Biochemist: What is the target, and where does the binder sit?

Structural biologist: It is a nucleoid-associated protein from Pseudonocardiaceae, possibly just one domain. A 91-residue minibinder lays two helices against a mostly helical site. Every structure here is a model, and every verdict on binding is computed rather than measured.

Biochemist: The target sequence is: MRDRQQRLEHMKRTFEEQSAKAGDVQRAMRELRGQGRSPDGAVTVTAAPSGAVVDLQLTEEALRRTPSALRADILSAIQMATQNATQLLDDAVGPITGNRLERIKQGLRHRDPAQEPGDG

The starting binder is: PSKEMKIAKNEILLAKALKIILEMLMKGIKEESIDIALDYKEELYELFSKGEATPEKVKKIMDEFAKKMPKEERKIVKKAKKELIKLLEEQ

Binder E42, on helix 2, only grazes target R7. How would E42W fare?

Structural biologist: Likely far worse than the start. No reliable bound arrangement emerges. Tryptophan's bulk or the lost negative charge may matter, but such a faint contact hardly explains the drop.

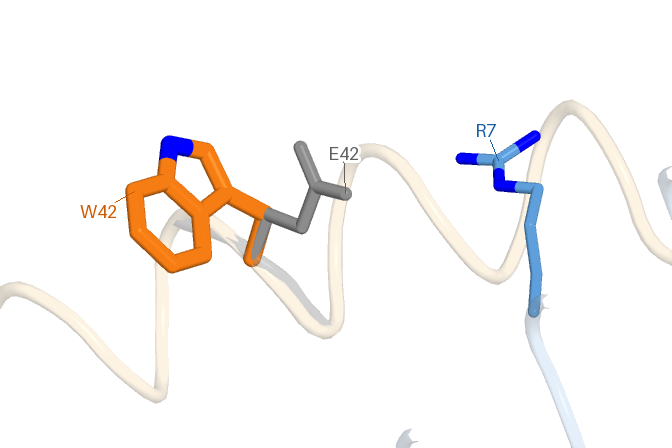
E42W near target R7, overlaid on the earlier pose, with the old side chain gray, the new one orange and the target blue. Dashes in these pictures mark polar contacts in a single prediction; the discussion ignores those that don't recur across predictions.

Biochemist: Binder D35, also on helix 2, forms salt bridges with target R4 and R7. Is D35N one to keep, cut or shrug at?

Structural biologist: Cut; predicted binding worsens sharply, and the binder's placement becomes uncertain. Asparagine is similar in size but neutral, which suggests the charge matters.

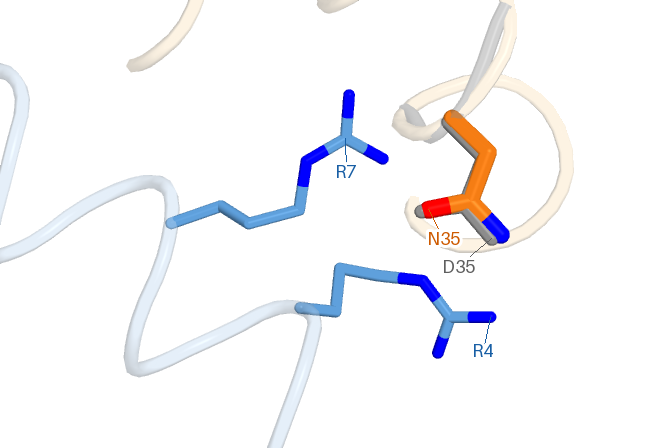
D35N with target R4 and R7, overlaid on the earlier pose.

Biochemist: What does D35G, at that same arginine-pairing position, do to affinity?

Structural biologist: It is predicted to reduce it, with no dependable complex. Glycine cannot form either bridge and may also loosen the helix.

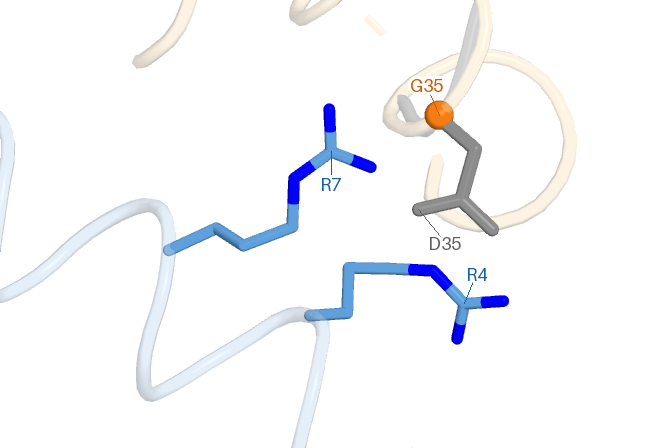
D35G with target R4 and R7, overlaid on the earlier pose.

Biochemist: On helix 1, binder L18 rests against target F15 and Q18. Is L18A enhancing, neutral or detrimental?

Structural biologist: Detrimental, by prediction. The new contacts are uncertain, but alanine is probably too short to cover the aromatic ring as leucine does.

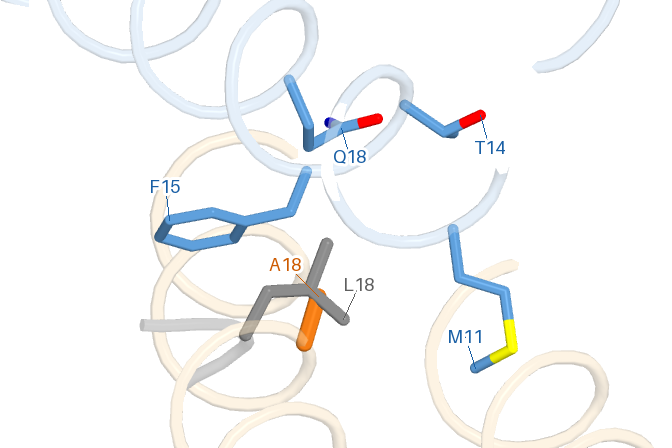
L18A with target M11, T14, F15 and Q18.

Biochemist: Binder L22 nestles among target M11, K12 and F15. True or false: L22N changes binding very little.

Structural biologist: False; modelled binding deteriorates, without a settled placement. A polar amide presumably suits this greasy patch poorly, since burying it costs hydrogen bonds to water.

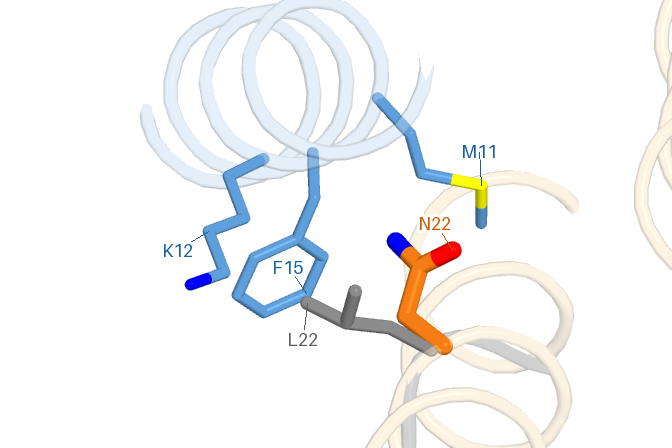
L22N with target M11, K12 and F15, overlaid on the earlier pose.

Biochemist: Binder E4, early in helix 1, lies against target D90, another negative residue. How would E4N compare with the best design so far?

Structural biologist: Likely on par, so it is not carried forward. Asparagine keeps the contact and hydrogen-bonds to D90. Relieving the repulsion apparently gains little by itself.

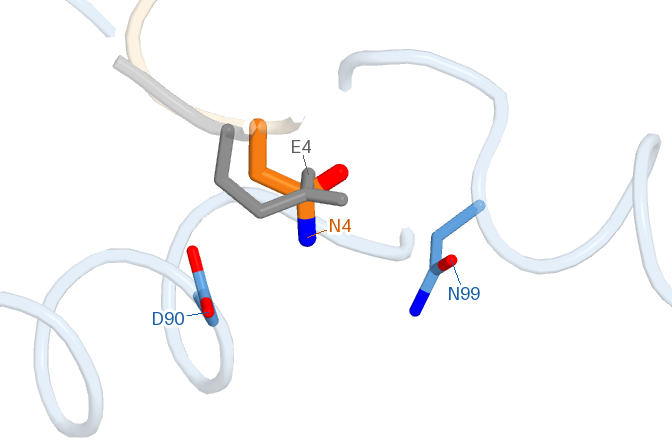
E4N with target D90 and N99.

Biochemist: Binder E11, on helix 1, hydrogen-bonds to target Q18, touches T97 and forms a salt bridge with R100. What is your call on E11R?

Structural biologist: Cut; expected binding is much weaker, and no trustworthy arrangement appears. A long, positive side chain may be repelled by target R100 and fit badly against the nonpolar surface nearby.

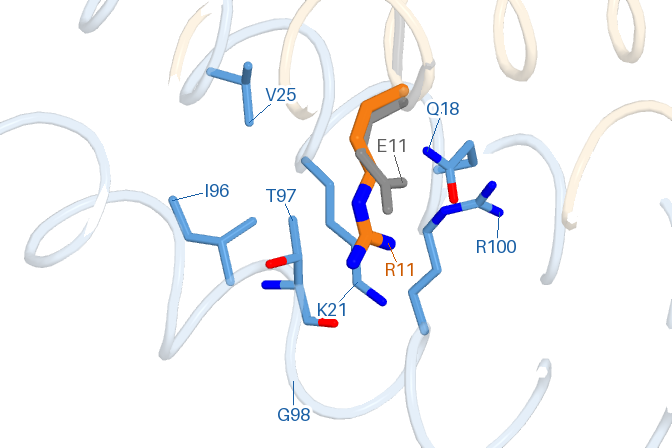
E11R with target Q18, K21, V25, I96, T97, G98 and R100, overlaid on the earlier pose.

Biochemist: Back to binder D35 and its bridges to target R4 and R7. What does D35H do to affinity?

Structural biologist: It lowers predicted affinity and leaves the pose in doubt. Histidine is mostly neutral, so it probably cannot stand in for a carboxylate.

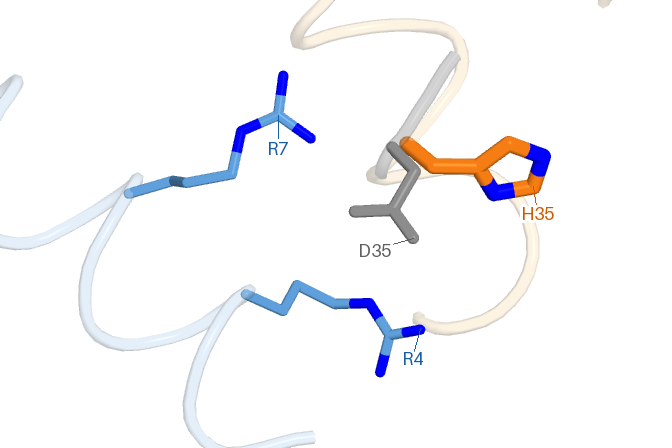
D35H with target R4 and R7, overlaid on the earlier pose.

Biochemist: Binder E31, on helix 2, lies along target R4 and pairs with its charge. How do you classify E31I?

Structural biologist: Strongly detrimental in the prediction, with no clear bound position. Isoleucine cannot make the salt bridge, which is the likely cost.

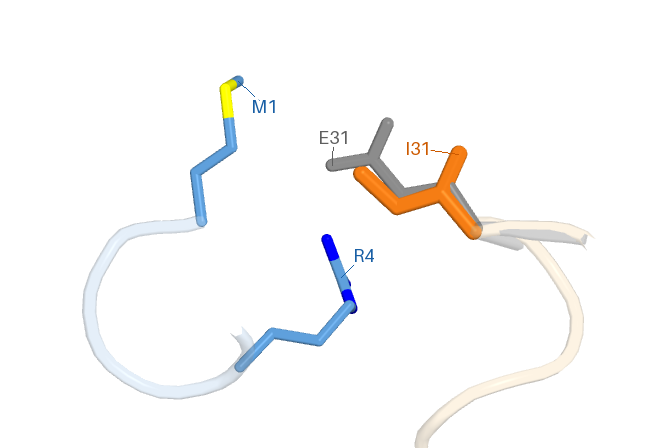
E31I with target M1 and R4, overlaid on the earlier pose.

Biochemist: Binder L25, on helix 1, contacts target M11. True or false: L25I makes little difference.

Structural biologist: False; predicted binding improves greatly, making this the best design so far. Isoleucine still meets M11, so the contacts do not explain the gain. Branching closer to the backbone may give a better fit.

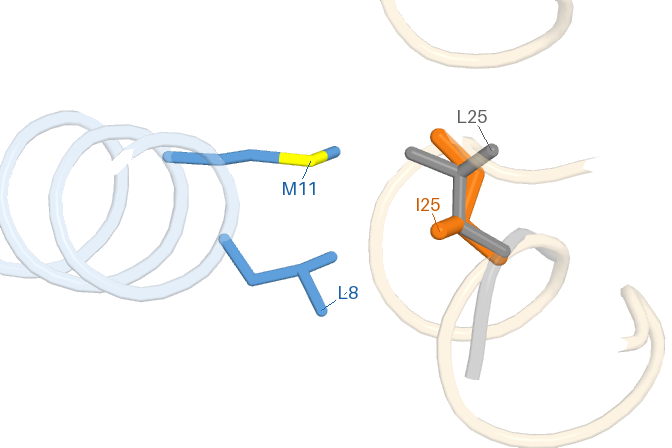
L25I with target L8 and M11.

Biochemist: With L25I in place, binder D35 still bridges target R4 and R7. How would D35N fare now?

Structural biologist: Likely far worse than the best design so far, again without a credible complex. The gain from L25I does not seem to cover for the missing charge.

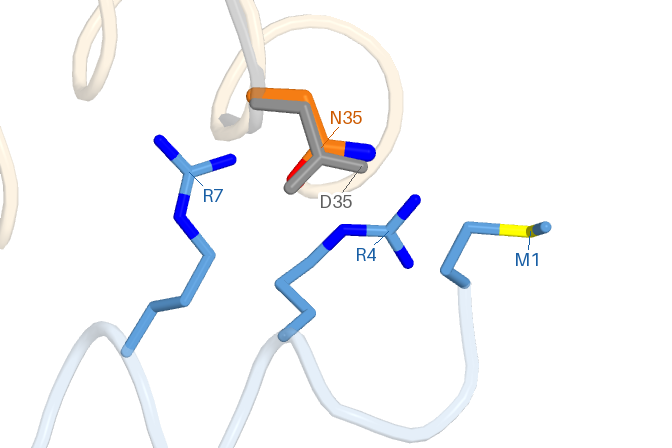
D35N with target M1, R4 and R7, overlaid on the earlier pose.

Biochemist: Binder I34, on helix 2, now touches target R4 and L8. Keep, cut or indifferent on I34N?

Structural biologist: Cut; computed binding worsens. Asparagine retains R4 but loses L8, suggesting that this position needs a hydrophobic side chain to engage the leucine.

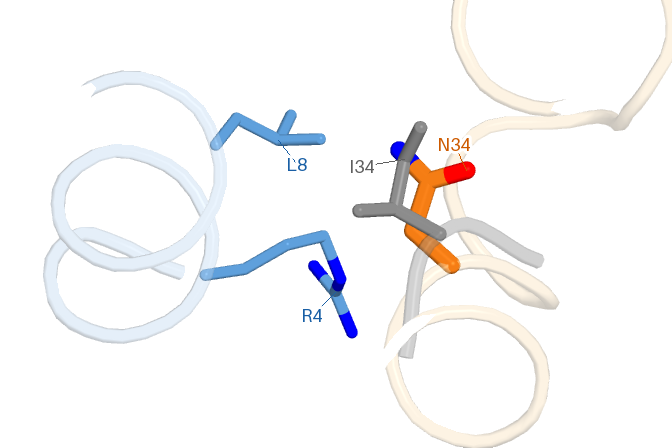
I34N with target R4 and L8.

Biochemist: Binder I21, on helix 1, leans on target M11. What does I21T do to affinity?

Structural biologist: It leaves predicted affinity about the same, and isoleucine stays. Threonine only brushes M11, so this contact looks dispensable, perhaps because other binder residues also cover the methionine.

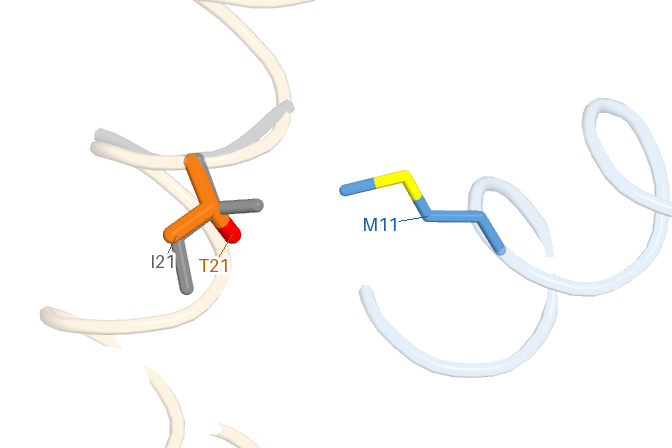
I21T with target M11.

Biochemist: How would you classify D35E, at the binder position bridging target R4 and R7?

Structural biologist: Neutral, by prediction, so aspartate stays. Glutamate lies against R4 and keeps that bridge while losing the one to R7. Retaining a negative charge seems to matter more than making both bridges.

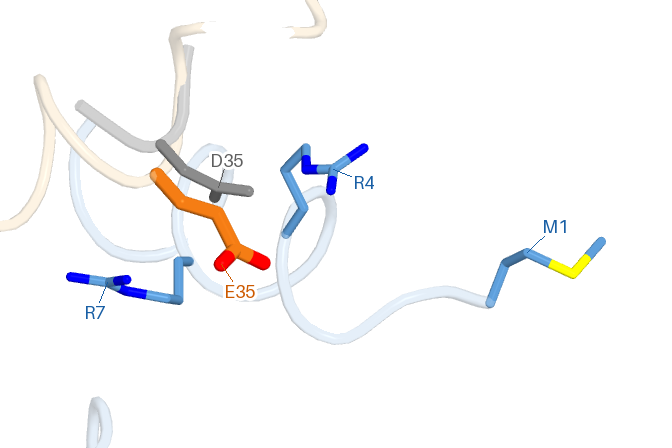
D35E with target M1, R4 and R7.

Biochemist: Binder E11 still has its hydrogen bonds to target Q18 and its bridge to R100. True or false: E11I hardly alters binding.

Structural biologist: False; modelled binding improves, and E11I joins L25I. Isoleucine gives up those polar links and settles against target K21, A22, V25 and V93. Elsewhere, binder K9 loses target M29, and binder A15 loses target Q18. Nonpolar packing seems to outweigh these losses, which also suggests that arginine's trouble here goes beyond a broken salt bridge.

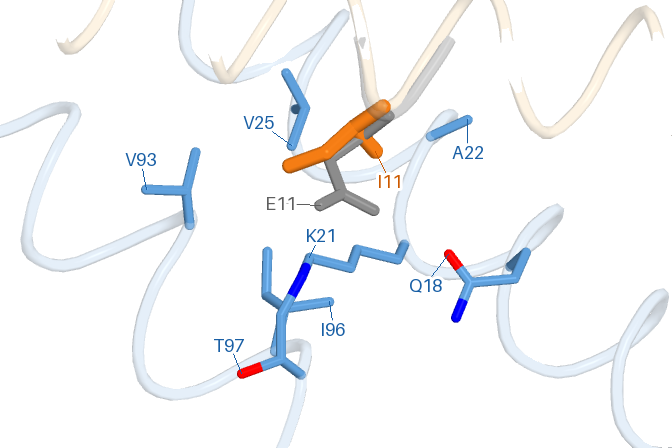
E11I with target Q18, K21, A22, V25, V93, I96 and T97.

Biochemist: Binder I34 remains against target R4 and L8. What is your call on I34D?

Structural biologist: Cut; predicted binding falls steeply. Aspartate forms a salt bridge with R4 but loses L8. Distant contacts go too: binder E4, I11 and L18 part from target T86, A22 and F15, respectively. As with asparagine, losing the hydrophobic contact appears costly, and the binder may shift as a whole.

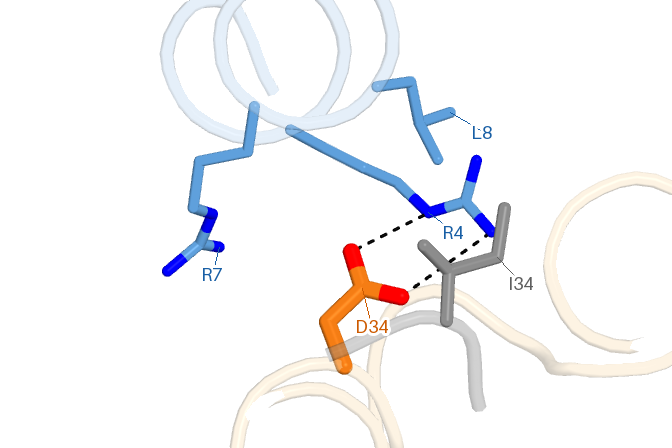
I34D with target R4, R7 and L8.

Biochemist: Binder E4 touches target T86 and the like-charged D90. What does E4P do to affinity?

Structural biologist: It raises predicted affinity and is carried forward. Proline sits against target L89 and D90. Binder I12 gains target A22, and binder L38 gains target M11 as binder I21 loses it. Since asparagine also removes the charge without helping, albeit in an earlier design, proline's nonpolar ring or its rigidity near the helix start is the likelier cause.

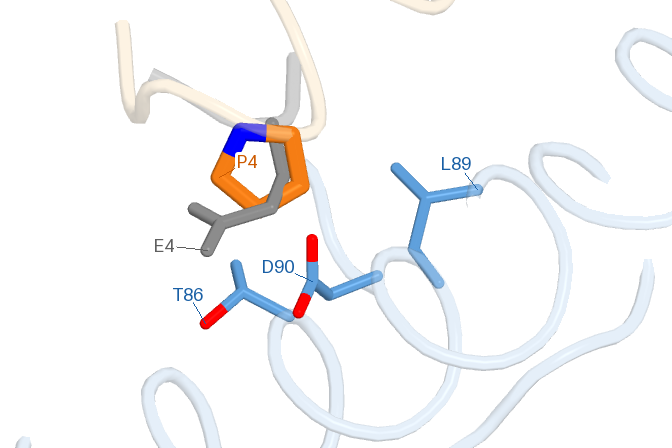
E4P with target T86, L89 and D90.

Biochemist: Binder I25 contacts target M11. Is I25V enhancing, neutral or detrimental?

Structural biologist: Neutral in the prediction, so isoleucine remains. Valine still reaches M11, though binder I12 loses target A22. Valine and isoleucine both branch at the beta carbon, consistent with that shape suiting this spot better than leucine's.

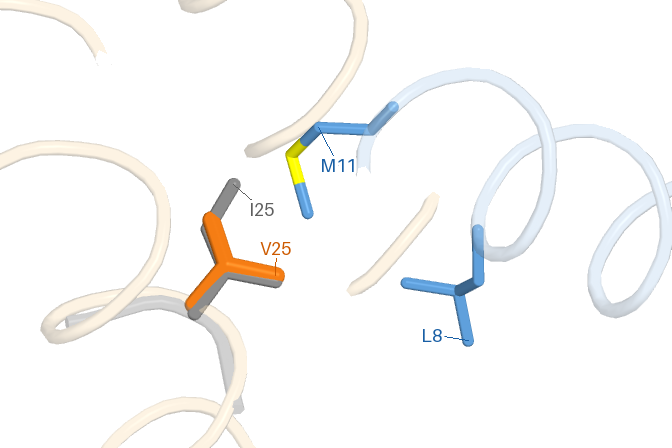
I25V with target L8 and M11.

Biochemist: Which design ranks best overall?

Structural biologist: The one carrying E4P/E11I/L25I, which has a confidently modelled interface and is predicted to bind far better than the start. Its sequence is: PSKPMKIAKNIILLAKALKIILEMIMKGIKEESIDIALDYKEELYELFSKGEATPEKVKKIMDEFAKKMPKEERKIVKKAKKELIKLLEEQ

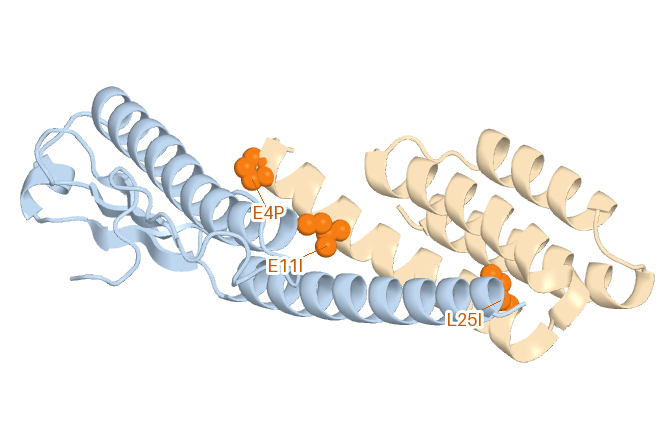
The whole final complex, with the target pale blue, the binder pale orange and the E4P/E11I/L25I side chains as orange spheres.

Biochemist: So what does this target want from a binder?

Structural biologist: On helix 1, the predictions favor a nonpolar face: proline at 4 against target L89, isoleucine at 11 against target A22 and V25, leucines at 18 and 22 around target F15, and isoleucine or valine at 25 on target M11. Binder position 21 tolerates threonine.

On helix 2, they favor glutamate at 31 and either acid at 35, facing target R4 and R7, with a hydrophobic residue at 34 reaching target L8.

They disfavor removing those acids, shrinking binder 18 to alanine, making 22 or 34 polar, and placing arginine at 11 or tryptophan at 42. A salt bridge is not always the preferred contact: at binder 11 and 34, isoleucine outranks an acid that forms one.